The target was a cyanobacterial (Cyanophyceae) peptide ABC transporter substrate-binding protein, or possibly one domain of it. Its site combined a largely hydrophobic helical face, bearing a glutamate near one end, with neighboring loop and strand residues.

Target sequence: MTKNIPPSSDDNNTPENPGRKPKKVKLILIGSPEKVWKTIIALYGLKYAYPNEWSTPDPTGKPDEIMTFLIRYFYVD

The binder was a 115-residue nanobody, numbered here sequentially rather than by an antibody scheme.

Starting sequence: QLQLVESGGGLVQAGGSMRLSCAASRNIRRSILGWHRQAPGKQRELVAKIVDHITAYADSVKGRFTISRDNTKNTVYLQMNSLKVEDTAVYYCAAREFFSRFDYWGQGTQVTVSS

The two are predicted to dock like this:
């Protein structure tokens, strides 16, 4: 049985079904804003993720460098 | 502040064509750009979206409408062909600056398709 369980309303995306928990993968992009943007465009062109699925970018503390992430949930059989 | 101004709307006969323009007050690079429409008594719906060079369309307009952009003029276009009465709506230009997540909307332009 597979079911797409949406994340909770907060930033923690833990499903509430303990008997069948999905696994998650966190994809992190770090780089200059231009390069992060181009990478997001490339992934969208591959139909992997919509641009709006990525987190609001945060500075890393290094000059001209930001971080954004994407969480994917899936069931492993 | 980003301002968006639509133009090009008006009255057209069914089967006709019309091109909408949306002038942006500044650079629209790294923005998700789109056209939405709202018919009377209906919810606003996405018509077309462009992210860099990648376009997406509502099923109801695929093959008839084309979104495009001209970064040198900070302008987004919607070419509408084979117009139907059901395309009658106020059309809105929208932009989301990707990194700031701010959304900007134009005032809308009326498109009326007569049979």
């Amino acid at each position: 049985m597979t079911k797409n369980i949406p994340p909770s309303s907060d930033d923690n995306n833990t499903p509430e079904n303990p008997g069948r928990k999905p696994k998650k993968v966190k994809l992190i992009l770090i780089g200059s804003p231009e390069k992060v943007w181009k990478t997001i465009i490339a992934l969208y062109g591959l139909k992997y993720a919509y641009p709006n699925e990525w987190s609001t970018p945060d500075p890393t503390g290094k000059p001209d460098e930001i971080m954004t992430f994407l969480i994917r949930y899936f069931y492993v059989d | 502040q980003l301002q968006l101004v639509e133009s090009g709307g008006g009255l057209v006969q069914a089967g006709g064509s019309m091109r909408l323009s949306c002038a942006a007050s500044r650079n629209i690079r790294r923005s998700i750009l789109g056209w939405h429409r709202q018919a009377p008594g209906k919810q606003r719906e996405l018509v077309a979206k462009i992210v860099d060079h990648i376009t997406a369309y509502a099923d109801s307009v695929k093959g008839r409408f084309t979104i495009s952009r001209d970064n040198t003029k900070n302008t987004v276009y919607l070419q509408m062909n084979s117009l139907k009465v059901e395309d009658t709506a106020v059309y809105y230009c929208a932009a989301r600056e990707f990194f700031s997540r701010f959304d900007y909307w134009g005032q809308g332009t009326q498109v009326t398709v007569s049979s």

Each candidate was made from the baseline, the best design up to that point, and compared with it. All structures and effects were computed, and none was confirmed by experiment.

## Candidate 1

I54V+F98L shrank two hydrophobic binder residues. Ile54 in CDR2 had rested on target Tyr44, and Phe98 in CDR3 on target Trp37, Ile40, Pro51 and Pro57. The pair was expected to lower affinity for the target sharply. No reliable binding pose emerged. Smaller side chains may have filled the site poorly, although the two effects could not be separated here.

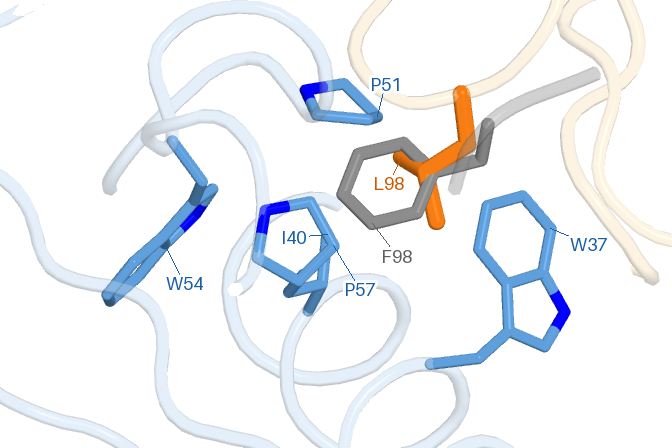
F98L is shown with the old side chain in gray, the new one in orange, and target Trp37, Ile40, Pro51, Trp54 and Pro57 in blue. Throughout, dashed lines are the polar contacts of just the one model drawn; a bond that most other predictions lack is treated as absent in the text.

## Candidate 2

F98E+R101Y altered CDR3 at Phe98, seated in its hydrophobic patch, and Arg101, which had touched target Thr56 and hydrogen-bonded to the backbone of target Trp54 and Ser55. The predicted effect on binding was to weaken it greatly. The binder could not be placed with confidence. Burying a carboxylate among nonpolar groups is costly, which made Glu98 the likelier cause.

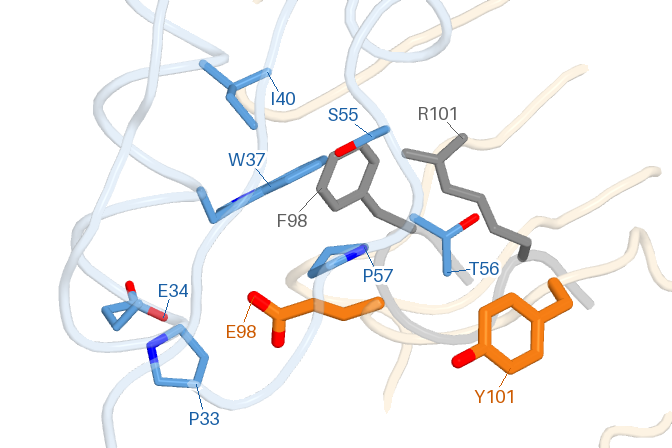
F98E+R101Y is laid onto the earlier pose, near target Trp37, Ile40, Ser55, Thr56 and Pro57.

## Candidate 3

R30H+V51F changed CDR1 and CDR2. Arg30 had formed a salt bridge with target Glu34 and leaned on Trp37, while Val51 had met target Trp37, Ile41 and Tyr44. With these changes, the modelled association seemed to deteriorate severely. There was no dependable pose to inspect. Phenylalanine may have crowded the helix, and the shorter, mostly neutral histidine may have substituted poorly for arginine.

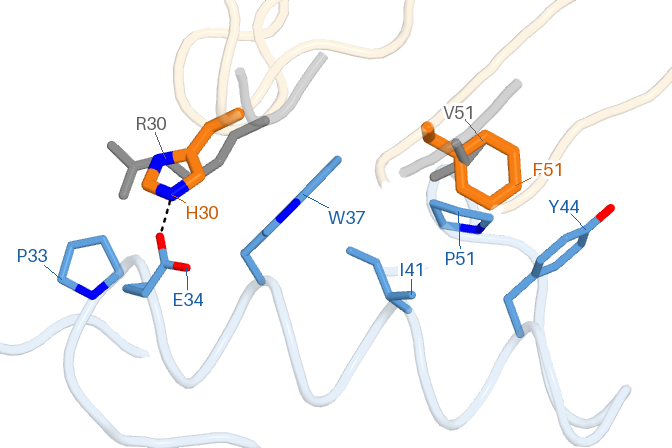
R30H+V51F appears beside target Glu34, Trp37, Ile41 and Tyr44.

## Candidate 4

K49V+H53M replaced two CDR2 residues that had only grazed the target, Lys49 at Tyr44 and His53 at Ile41. In the prediction, the variant performed about on par with the baseline, which was retained. The binder adopted a different pose, with Val49 against target Ile41 and Tyr44 and Met53 making no lasting contact. The new hydrophobic packing brought no evident net benefit.

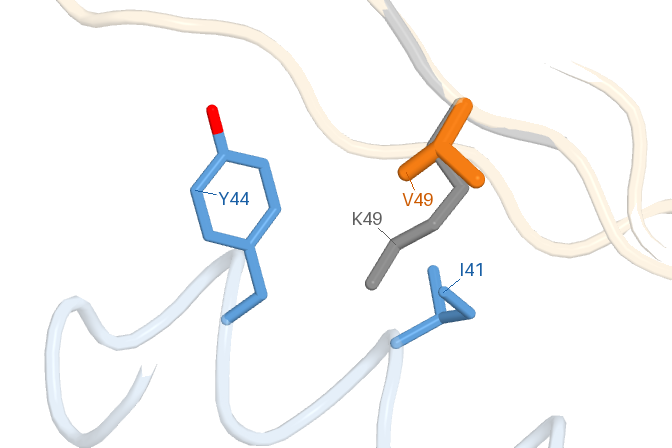
K49V is shown with target Ile41 and Tyr44, with the old binder laid onto the new pose.

## Candidate 5

S31L+R101F replaced Ser31 in CDR1, which had brushed target Trp37, and Arg101, which had bonded to the target's loop backbone. Predicted affinity decreased relative to the baseline. The pose was too uncertain to assign contacts. Either large nonpolar side chain might have been hard to accommodate.

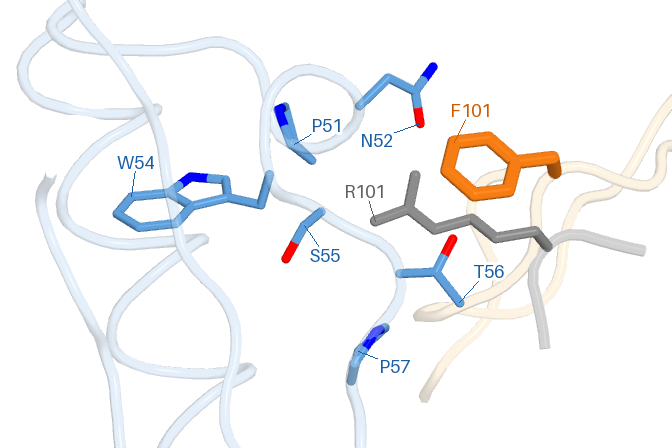
R101F is laid onto the earlier pose, near target Asn52, Trp54, Ser55 and Thr56.

## Candidate 6

K49A trimmed the CDR2 lysine that had lightly touched target Tyr44. The change was expected to leave affinity essentially intact, and it was not kept. Ala49 met target Ile41 in an altered pose. As with valine, the result suggested that the lysine's charge was dispensable.

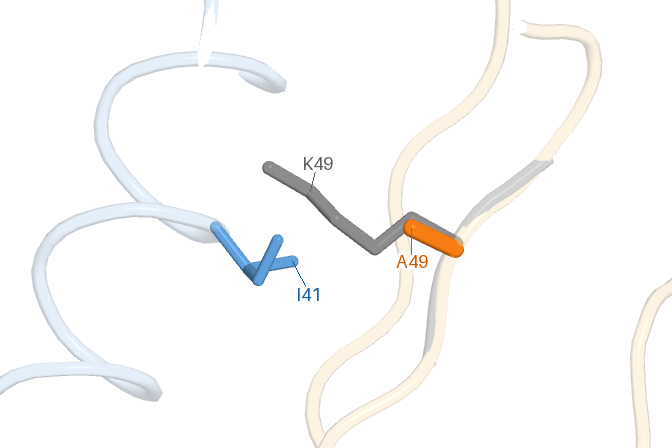
K49A is shown with target Ile41, with the old binder laid onto the new pose.

## Candidate 7

R101G removed the CDR3 side chain that had reached target Trp54, Ser55 and Thr56. Its computed effect on binding was to leave it much as it was, and the baseline stood. Gly101 made no persistent contact. The arginine's hydrogen bonds apparently contributed little overall, so their loss alone probably did not explain candidates 2 and 5.

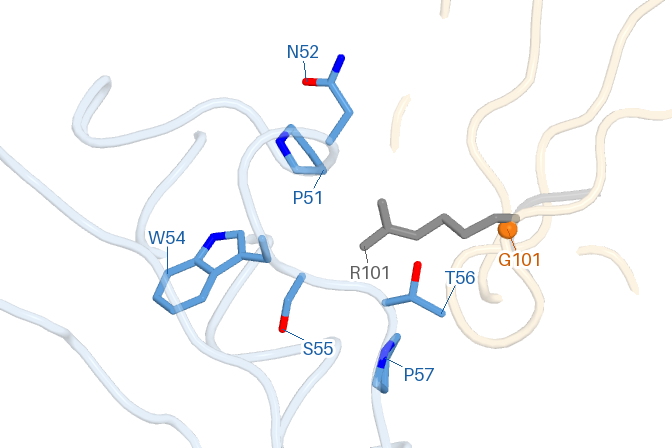
R101G appears beside target Asn52, Trp54, Ser55 and Thr56.

## Candidate 8

R30Y+I54V replaced the arginine paired with target Glu34 and shortened the isoleucine on target Tyr44. The modelled association seemed to hold, and neither change was adopted. Tyr30 lay against target Glu34 and Trp37, while Val54 still reached Tyr44. Aromatic packing may have compensated for the lost salt bridge. The tolerance of Val54 also pointed to F98L as the likelier problem in candidate 1.

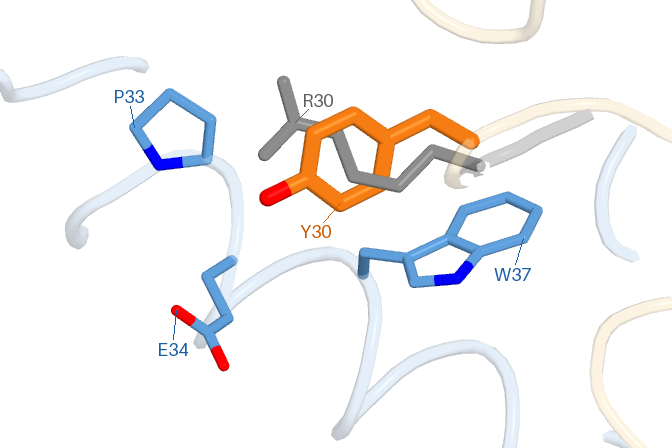
R30Y is shown with target Pro33, Glu34 and Trp37.

## Candidate 9

R96W changed a CDR3 arginine that had rested on target Asn52. The variant was predicted to perform better than the baseline, and it became the new one. Trp96 covered both Pro51 and Asn52 of the target. Elsewhere, binder Val51 exchanged target Ile41 for Pro51, Phe98 gained target Thr68, and Arg101 lost its bond to target Ser55. Aromatic faces pack well against proline rings, which plausibly explained the gain.

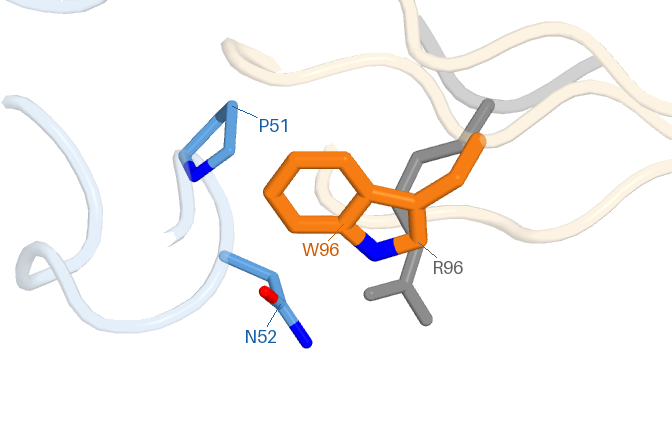
R96W appears beside target Pro51 and Asn52.

## Candidate 10

R29K+R30Y altered adjacent CDR1 residues. Arg29 had made no stable contact, while Arg30 in this baseline lay on target Pro33 and Trp37. Predicted affinity increased greatly, and both changes were carried forward.

Lys29 formed a salt bridge with target Glu34, and its backbone hydrogen-bonded to target Trp37. Tyr30 packed against target Pro33, Glu34 and Trp37 and hydrogen-bonded to the Glu34 backbone. The pair appeared to divide the work, with lysine meeting the charge and tyrosine covering the helix, though this comparison isolated neither.

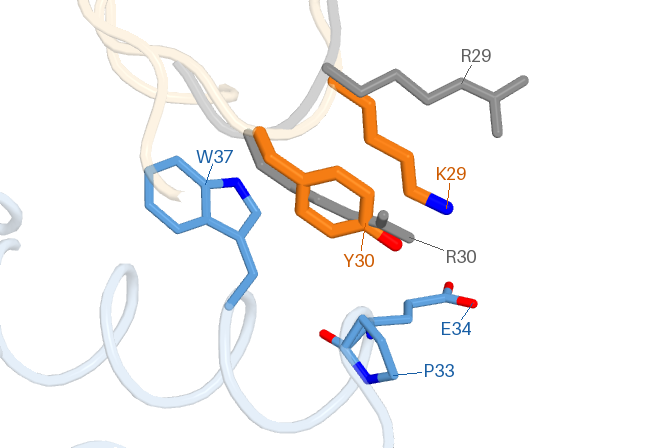
R29K+R30Y is shown with target Pro33, Glu34 and Trp37.

## Candidate 11

Y30R+A95V replaced the tyrosine covering target Pro33, Glu34 and Trp37 and enlarged Ala95, a CDR3 residue without steady contact. The pair was expected to lower affinity. Arg30 kept Pro33 and Trp37 and took over the salt bridge to target Glu34, while binder Lys29 lost its contacts. Binder Val51 regained target Trp37, and Val95 remained unengaged. Disruption of the CDR1 arrangement was a plausible cause, but an indirect effect of Val95 could not be excluded.

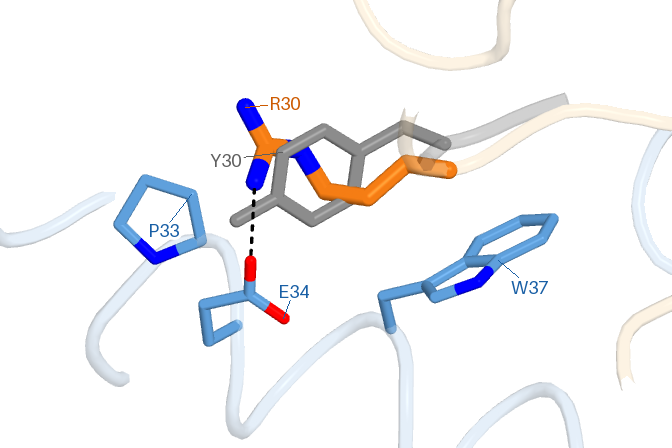
Y30R appears beside target Pro33, Glu34 and Trp37.

## Candidate 12

I32V+R101G shortened Ile32 in CDR1, which had touched target Pro51, and Arg101, which by then lay on target Thr56 and bonded to the backbone of Asn52 and Trp54. The predicted effect on binding was to strengthen it, and both changes entered the baseline. Val32 still met Pro51, while Gly101 only skimmed Thr56. The contacts did not explain the gain. R101G had been neutral alone, but in a different background, so neither change could be credited.

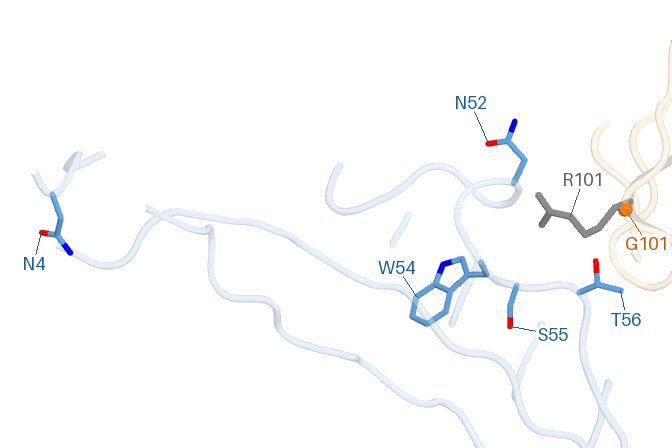
R101G is shown with target Asn52, Trp54, Ser55 and Thr56.

## Candidate 13

Y30R, now made alone, again removed the ring lying across target Pro33, Glu34 and Trp37. The modelled association seemed to deteriorate sharply. Arg30 retained only target Trp37, and binder Trp96 lost its own contact with that residue. This single change showed that Tyr30 mattered in this background, probably through its broad packing and its hydrogen bond to the target backbone.

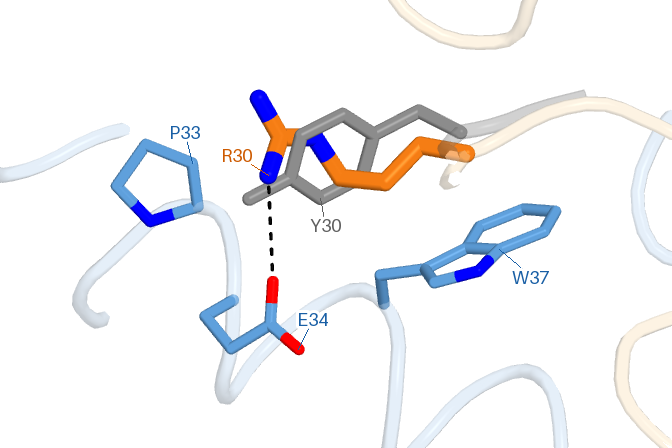
Y30R is viewed against target Pro33, Glu34 and Trp37.

## Candidate 14

V51W+S100Q enlarged Val51, which had sat against target Tyr44 and Pro51, and Ser100 in CDR3, which had scarcely reached target Thr56. In the prediction, the variant performed far worse than the baseline. No trustworthy pose was found. Together with candidate 3, this suggested that position 51 lacked room for an aromatic ring, although both candidates carried a second change.

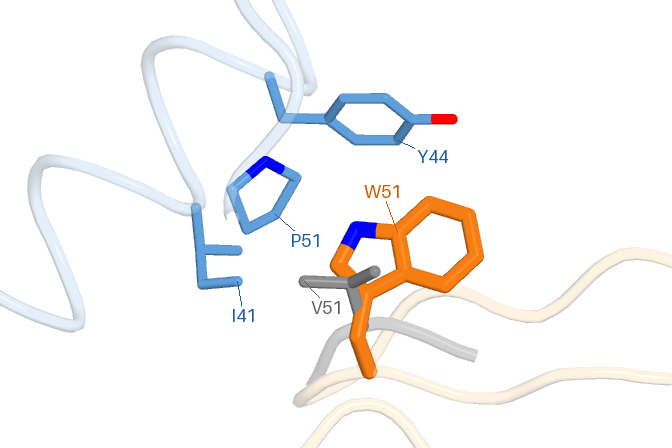
V51W appears beside target Ile41, Tyr44 and Pro51.

## Candidate 15

Y30K+F98K put lysines in place of Tyr30, on the target helix near Glu34, and Phe98, which had nestled among target Val36, Trp37, Ile40, Pro57 and Thr68. Computed affinity decreased steeply from the baseline. The binder's placement became uncertain. Flexible, charged chains probably could not reproduce the packing of the rings, and neither charge tried at position 98 seemed suited to its mostly nonpolar surroundings.

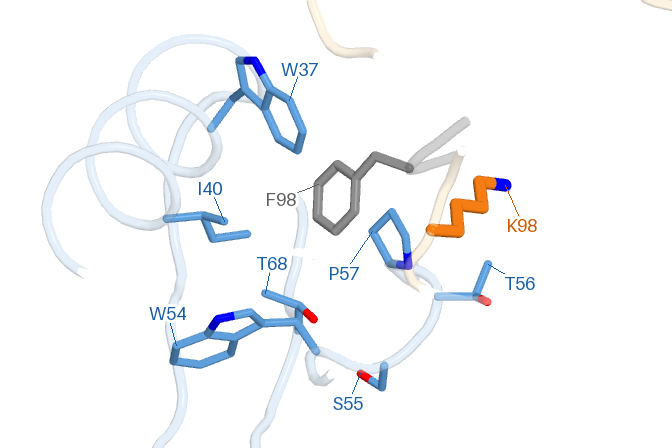
F98K is laid onto the earlier pose, near target Trp37, Ile40, Pro57 and Thr68.

## Candidate 16

S31M+F99G changed Ser31, at the fringe of target Trp37, and Phe99 in CDR3, which had packed against target Pro33, Pro57 and Ile66. The pair was expected to lower affinity greatly. Met31 still only brushed Trp37, and Gly99 made glancing contact with target Thr56 and Pro57. Binder Phe98 gained target Ile66 but lost Val36 and Thr68, while binder Val51 gained target Trp37. Removing the ring probably left a gap that Phe98 could not fill without giving up some of its own packing.

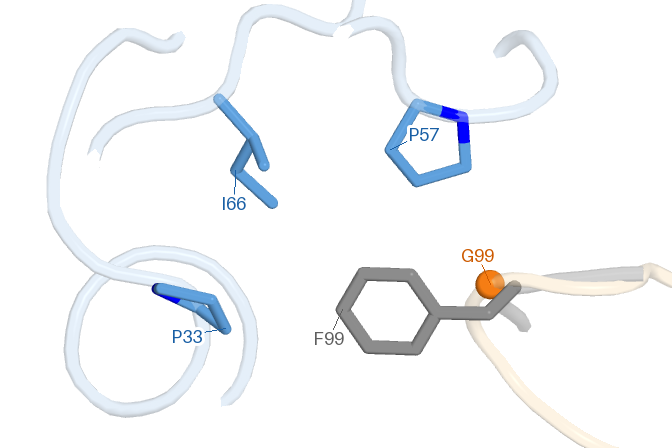
F99G is shown with target Pro33, Pro57 and Ile66.

## The resulting design

Candidate 12 was the best design overall. It carried R29K+R30Y+I32V+R96W+R101G and was predicted to bind far better than the starting nanobody, with a confidently modelled interface.

Final sequence: QLQLVESGGGLVQAGGSMRLSCAASRNIKYSVLGWHRQAPGKQRELVAKIVDHITAYADSVKGRFTISRDNTKNTVYLQMNSLKVEDTAVYYCAAWEFFSGFDYWGQGTQVTVSS

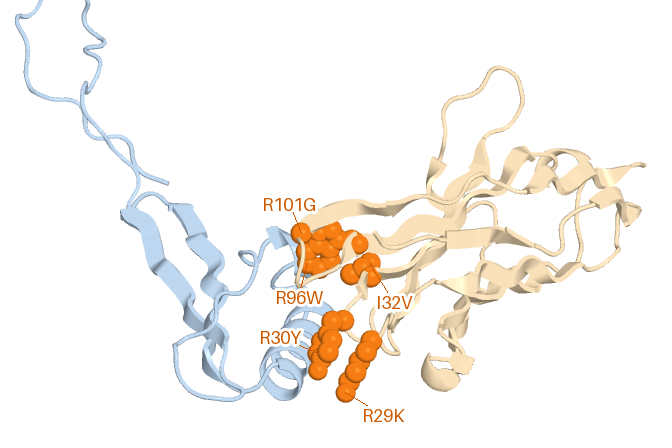
The whole final complex is shown with the target in pale blue, the binder in pale orange, and side chains that differ from the start as orange spheres.

## What the target wanted

The predictions favored aromatic side chains gathered around target Trp37 and the nearby prolines. In CDR3, Phe98 and Phe99 covered the hydrophobic surface spanning helix, loop and strand, and tryptophan at 96 added packing on target Pro51. In CDR1, they favored tyrosine at 30 to cover the helix and bond to its backbone, accompanied by lysine at 29 to pair with target Glu34.

Smaller binder residues completed the interface: Val32 on target Pro51, Val51 on Tyr44 and Pro51, Asp52 on Ile41, and Ile54 on Tyr44. Binder position 101 needed no side chain, and position 49 tolerated small nonpolar ones, though with a different pose.

The clearest change to avoid was restoring arginine at binder position 30 once Lys29 was present. On the less direct evidence of paired changes, the predictions also disfavored a smaller or charged residue at 98, loss of the ring at 99, aromatic residues at 51 or 101, and larger nonpolar residues at 31.